Interviewer: An arginine sits mid-site on this target, on a strand whose backbone pairs with the binder. The target is pyrroloquinoline quinone biosynthesis protein PqqD from Paenibacillus wynnii: MIISDKIKRKPGLDLTQMDGEWILLDADLCVVTRLNETGGRIVELLDQELTPGELAERLASEYEITLEQAQADLKRYLSTLSEAGLLDKRYEG

The starting minibinder, our first parent, is: NKILTEKERKELEFFSKVARVVLKLLAEEKGITIMEEELIEFLGEAFRSEYKEEIKKGKGSLGPYGFFGMYQYPLSELMDEALEVIKKFLQ

This is the structural model for those sequences.
């Protein structure tokens, strides 16, 4: 099976931003996730289907970091989002 | 009627959704029914507190450059905190 490299956040997540940080509600699992500013920005962008490369480019463009630094941190972060059940399983293959 | 900013409206919608989940947990696990408005007030305070910010500052840092921070917890923990704070409103 060919796995799309596009990803999207789990449907039904509710988000709000407070004091520069993000709070996510997953009503299905009855859990709350707190994210820092950059972490929440990624989940906000994933309301649309995007590739990890597109996310890294957005992060590097919006923050004063290199694309290489963005890619390195995104690899771990996206894996953690998947493990936490915050990504749409239809896009994870 | 008070006119809310877009930010305030989104926050109220979010806290209303959290409150509904917590109300369900309170009814199912504790047999307690309280007003949604009381929970919304508590939730607003709980999520704005710098005190809560301290508990997560050493957790959730990810990747070699630490650009992302993430901390997840179950709403049952928030339910227990809500009960302790609003006990005096149940009197």
């Amino acid at each position: 099976m060919i796995i799309s490299d596009k990803i999207k956040r789990k449907p039904g997540l509710d988000l709000t931003q407070m004091d520069g940080e993000w709070i996510l509600l997953d009503a299905d699992l009855c859990v709350v996730t707190r994210l820092n500013e950059t972490g929440g920005r990624i989940v906000e962008l994933l309301d649309q289907e995007l590739t990890p490369g597109e996310l890294a480019e957005r992060l590097a463009s919006e923050y004063e970091i290199t694309l290489e630094q963005a890619q390195a941190d995104l690899k771990r972060y996206l894996s953690t989002l998947s493990e936490a059940g915050l990504l749409d399983k239809r896009y994870e293959g | 009627n008070k006119i809310l900013t877009e930010k305030e409206r989104k926050e109220l919608e979010f806290f209303s959704k959290v409150a509904r989940v917590v109300l369900k947990l309170l009814a199912e696990e504790k047999g307690i029914t309280i007003m949604e408005e009381e929970l919304i007030e508590f939730l607003g305070e709980a999520f704005r507190s710098e005190y809560k910010e301290e508990i997560k500052k050493g957790k959730g840092s990810l990747g070699p450059y630490g650009f992302f921070g993430m901390y997840q917890y179950p709403l049952s923990e928030l339910m227990d905190e809500a009960l302790e704070v609003i006990k005096k409103f149940l009197q």

Designer: That is the target's Arg34. Every structure and binding outcome here is a computed estimate, and none has been measured.

Interviewer: In which direction does Phe14Val push predicted binding?

Designer: Sharply downward. Phe14, on the binder's first helix, lies across the target's Asp14, Leu15, Thr16, Ile23, Leu24 and Leu25. Valine reaches only Thr16 and Ile23, so it is probably too small to cover these strands.

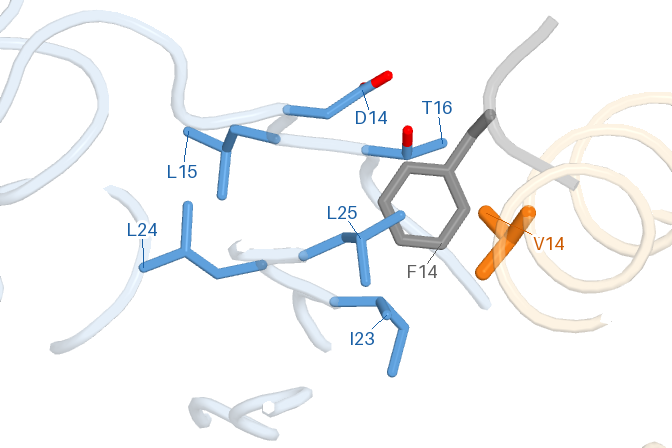
Phe14Val, with the old side chain gray, the new one orange, and target residues including Thr16, Ile23 and Leu25 blue. Here and below, any dashes link polar atoms that lie close in one sampled model; the text goes by what most predictions agree on, which may be fewer bonds.

Interviewer: Does Glu54Gln improve or worsen predicted binding?

Designer: It improves it greatly, and this variant becomes the parent. Neither side chain, on the second helix, steadily touches the target. Elsewhere, binder Phe15, Val21 and Leu25 gain contacts with target Ile23, Leu25 and Cys30 respectively, while binder Phe47 loses its own. The swap removes a negative charge, but the contacts don't establish why it helps.

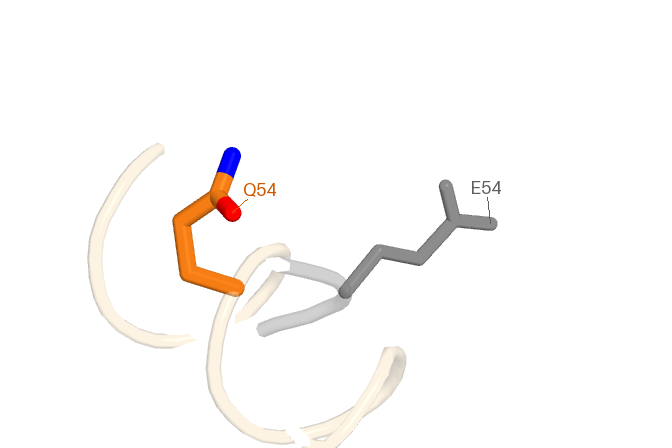
Glu54Gln, with the old binder laid onto the new pose and no target residue close enough to draw.

Interviewer: Is the Phe67Lys variant predicted to be the better binder?

Designer: No, comparable, so the parent stays. In the binder's loop, Phe67 rests against target Thr38, Tyr63, Ile65 and Asp73. Lysine keeps only a backbone hydrogen bond to target Asn36. The ring seems dispensable, though a new salt bridge from binder Lys52 to target Asp19 may compensate.

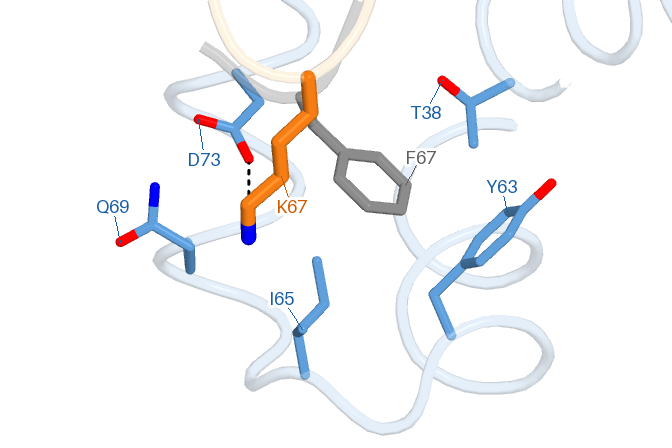
Phe67Lys beside target Thr38, Tyr63, Ile65, Gln69 and Asp73.

Interviewer: Pick the word for Met70Ile's modelled binding: stronger or weaker?

Designer: Neither; about equal, and it isn't kept. From the binder's strand, both side chains meet target Thr33, Leu35, Tyr77 and Thr80. That patch apparently accepts either a flexible or a branched hydrophobic residue.

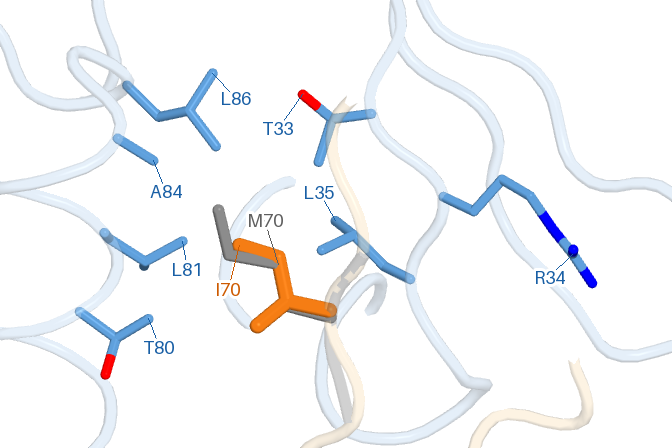
Met70Ile among target residues including Thr33, Leu35 and Thr80.

Interviewer: Does Lys57Glu strengthen binding?

Designer: No, it is predicted to get much weaker. This second-helix position has no lasting target contact before or after. The binder's Phe15, Val21 and Leu25 lose the contacts gained with Glu54Gln, and Phe47 regains its old ones. Together, the two swaps suggest that negative charge is unwelcome on this stretch.

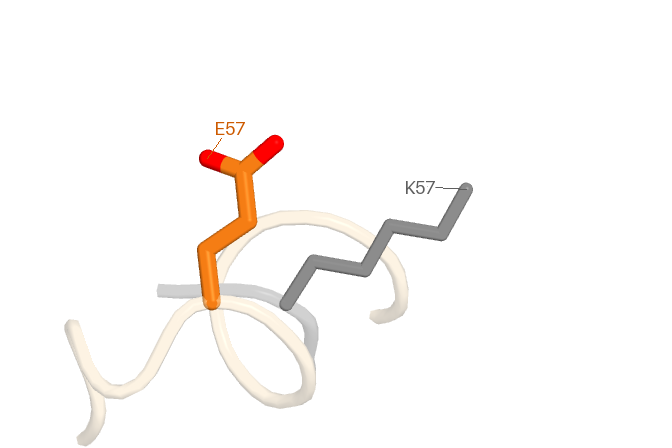
Lys57Glu, with the old binder laid onto the new pose and no target residue near enough to show.

Interviewer: Which way does Glu11Ile + Gln72Trp move predicted binding?

Designer: Far downward. In the parent, Glu11 on the first helix touches target Met18, while Gln72 on the strand lies against target Val31 and hydrogen-bonds to Thr33. The variant can't be placed reliably on the target, so its contacts are unknown and neither swap can be singled out.

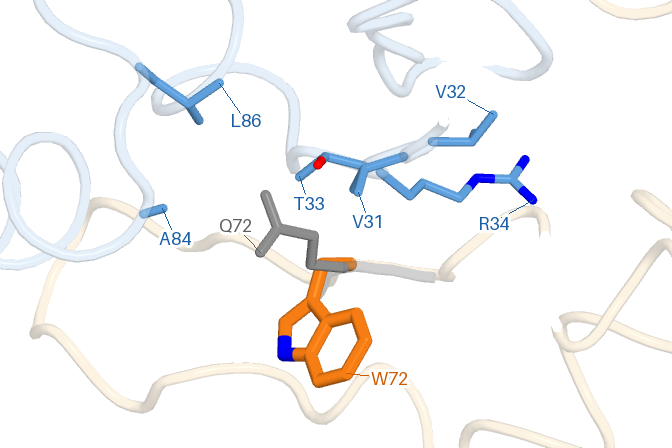
Gln72Trp near target residues including Val31, Thr33 and Ala84.

Interviewer: Can you tell me whether Tyr65Trp + Gln72Val improves or worsens binding?

Designer: It worsens it greatly, by prediction. The binder's loop residue 65 trades target Thr80 for Arg76. Valine at 72 only grazes the target's strand and cannot make glutamine's side-chain hydrogen bond to Thr33. Either change could be responsible.

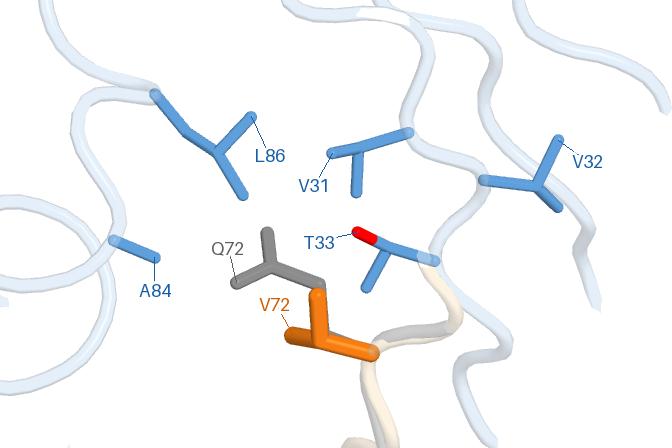
Gln72Val facing target Val31, Val32, Thr33, Ala84 and Leu86.

Interviewer: Is Glu11Leu expected to bind better than the parent?

Designer: No, far worse. Leucine keeps target Met18 and adds Thr16, which alone doesn't explain the drop. However, binder Tyr51 leaves target Met18 and Ile23, so the local gain may come at the cost of neighbouring packing.

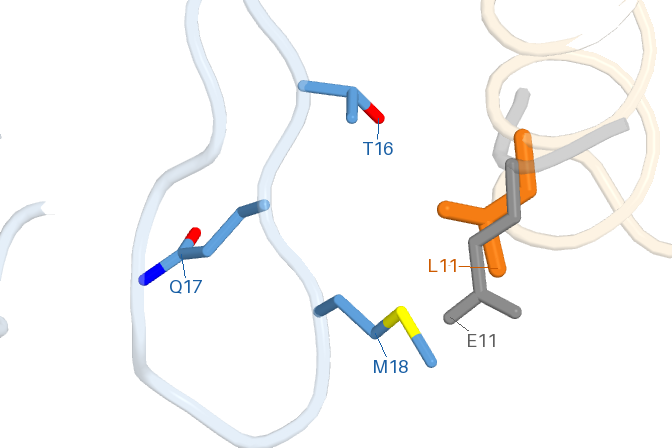
Glu11Leu beside target Thr16, Gln17 and Met18.

Interviewer: Stronger or weaker for Phe68Ala + Pro74Ser?

Designer: Predicted weaker. Phe68 reaches from the binder's loop into a pocket among the target's helices, lined by Thr38, Gly39, Ile42, Leu59, Asp73, Leu74 and Tyr77. Alanine retains just Thr38 and Tyr77. Binder position 74 skims target Cys30 and Val31 either way. The emptied pocket is the likelier cause, though the swaps aren't separated.

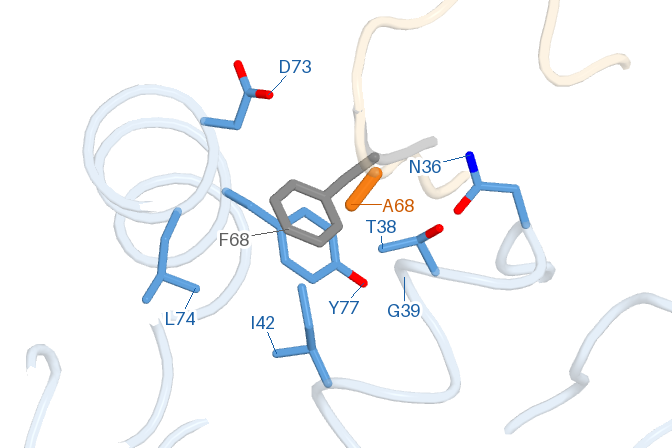
Phe68Ala among target residues including Thr38, Ile42, Leu74 and Tyr77.

Interviewer: Does Lys7Asn + Tyr71Asn strengthen binding?

Designer: No, computed binding stays about the same, and the parent stands. Lys7, on the first helix, loses its salt bridge to target Asp19, but binder Lys52 forms one instead. Strand position 71 keeps its hydrogen bond to target Arg34, a backbone-to-backbone link that needs no ring.

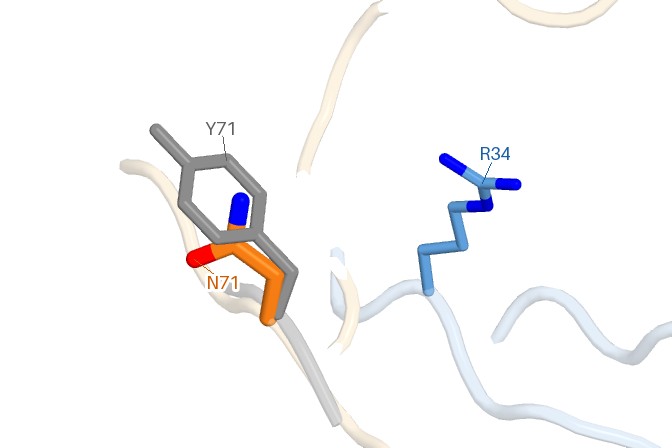
Tyr71Asn opposite target Arg34.

Interviewer: In which direction does Gly69Ala push modelled binding?

Designer: Steeply downward. This loop residue keeps its backbone hydrogen bonds to target Asn36, and the added methyl now touches that residue. Farther off, binder Glu11 and Tyr51 lose target Met18. Glycine may permit a close approach or backbone shape that alanine disturbs.

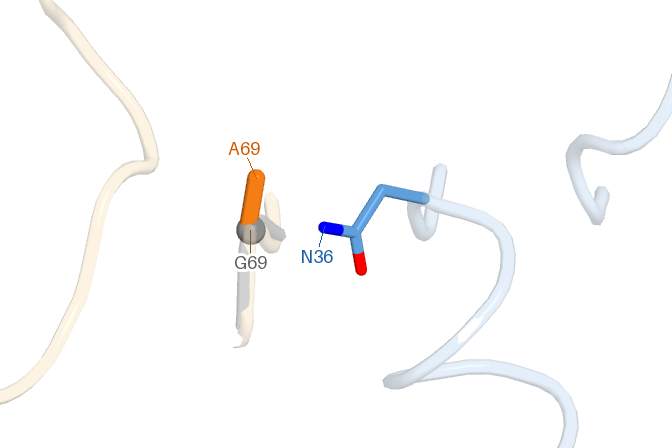
Gly69Ala next to target Asn36.

Interviewer: Does Tyr71Ser improve or worsen binding?

Designer: Neither; the prediction looks neutral, so tyrosine stays. The backbone bond to target Arg34 survives, as with asparagine. This binder position seems to contribute mainly through its backbone.

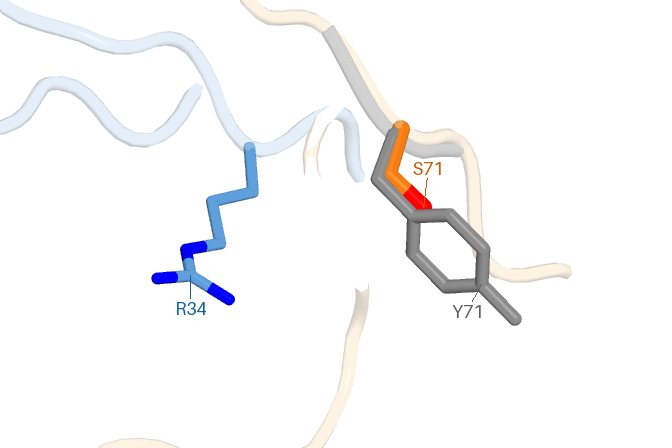
Tyr71Ser opposite target Arg34.

Interviewer: Is the Phe15Met variant predicted to be the better binder?

Designer: No, much worse. On the first helix, Phe15 spans target Met18 and Ile23, whereas methionine reaches only Met18. Both side chains are hydrophobic, so the ring's breadth and rigidity probably matter.

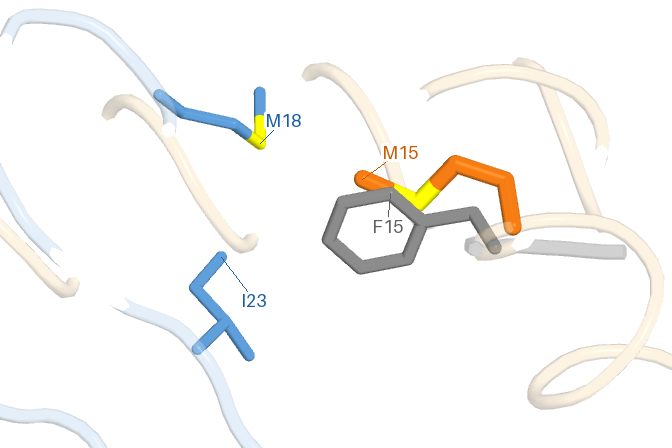
Phe15Met with target Met18 and Ile23.

Interviewer: Which word fits Gln72Arg + Pro74Leu: stronger or weaker?

Designer: Weaker in the prediction, by a wide margin. The parent's Gln72 hydrogen-bonds to target Thr33, and its Pro74 brushes target Cys30 and Val31. No trustworthy bound arrangement emerges for the variant. Replacing Gln72 again accompanies a large loss, but again alongside another swap.

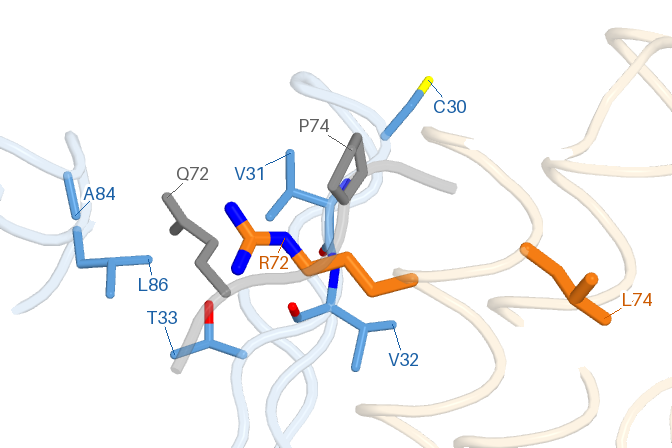
Gln72Arg + Pro74Leu laid onto the parent's pose, near target residues including Cys30, Val31 and Thr33.

Interviewer: Does Lys7His strengthen binding?

Designer: No, expected binding gets far weaker. The salt bridge to target Asp19 goes, and histidine only skims target Gln17. That can't be the whole explanation, because the variant carrying Lys7Asn tolerates losing the bridge. There, binder Lys52 takes it over; here it doesn't, and contacts with target Met18 also slip, which may account for the difference.

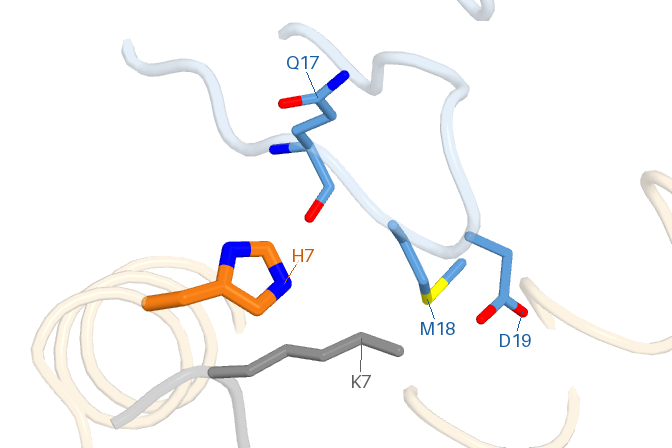
Lys7His near target Gln17, Met18 and Asp19.

Interviewer: Where does Phe15Met + Phe67Trp push predicted binding?

Designer: Downward. Methionine again misses target Ile23. Tryptophan keeps the loop's backbone bonds and adds a hydrogen bond to target Gln69, but gives up packing against Thr38 and Tyr63. The loss is smaller than with Phe15Met alone, so tryptophan may partly offset it.

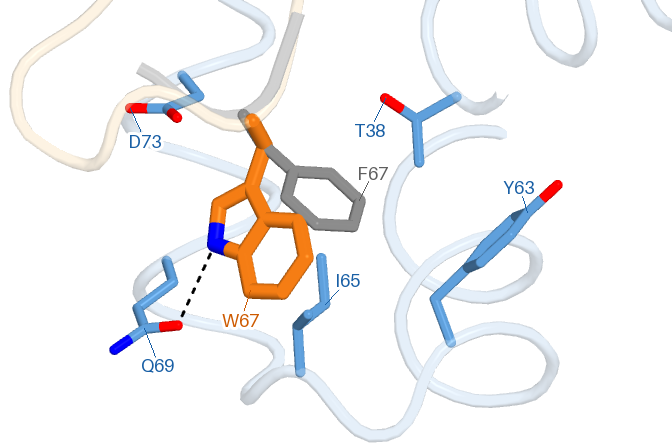
Phe67Trp beside target Thr38, Tyr63, Ile65, Gln69 and Asp73.

Interviewer: Can you tell me whether Tyr51Phe + Tyr73Ile improves or worsens binding?

Designer: It improves predicted binding, and both swaps are kept. On the second helix, Tyr51 touches target Met18 and Ile23; phenylalanine instead meets Ile23, Val32 and Arg34. On the binder's strand, Ile73 preserves the backbone bond to target Val32 and adds contact with Arg34. Nonpolar side chains may suit this patch, including the arginine's hydrocarbon stem, but neither swap can take the credit alone.

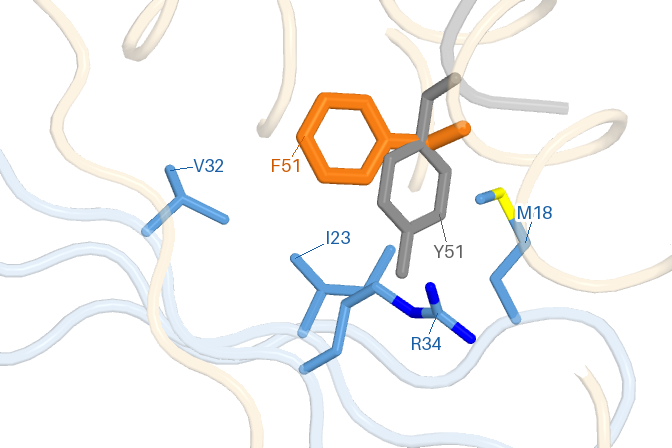
Tyr51Phe among target Met18, Ile23, Val32 and Arg34.

Interviewer: Which design comes out best overall?

Designer: The one carrying Tyr51Phe + Glu54Gln + Tyr73Ile, predicted to bind far better than the start: NKILTEKERKELEFFSKVARVVLKLLAEEKGITIMEEELIEFLGEAFRSEFKEQIKKGKGSLGPYGFFGMYQIPLSELMDEALEVIKKFLQ

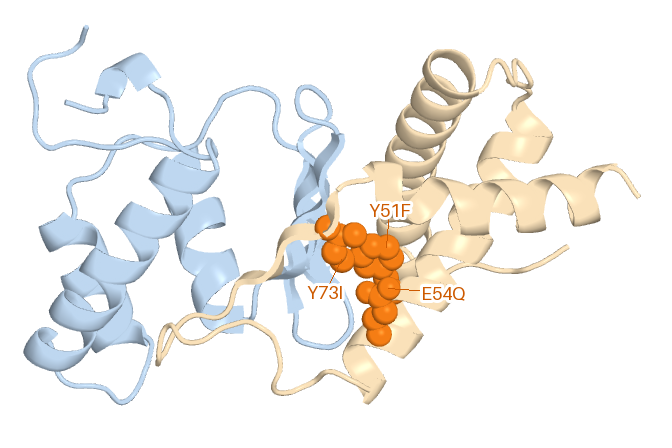
The final complex, with the target pale blue, the binder pale orange, and the side chains changed by Tyr51Phe + Glu54Gln + Tyr73Ile as orange spheres.

Interviewer: So what does this target want from a binder?

Designer: The predictions favor broad rings at binder positions 14 and 15, covering the target's strands around Ile23. In the binder's loop they favor Gly69 beside target Asn36, and probably Phe68 filling the helical pocket.

They also favor a binder strand paired with the backbone of target Val32 and Arg34. Along it, position 70 takes methionine or isoleucine, 71 tolerates small polar residues, and 72 is safest as glutamine. The binder's Phe51 and Ile73, as a pair, supply nonpolar packing around that arginine.

On the binder's helices, the predictions prefer keeping Lys7 and Glu11, with neutral Gln54 and positive Lys57. They argue against shrinking the key rings, adding a side chain at 69, or placing negative charge at 54 or 57, even though neither of those two steadily touches the target.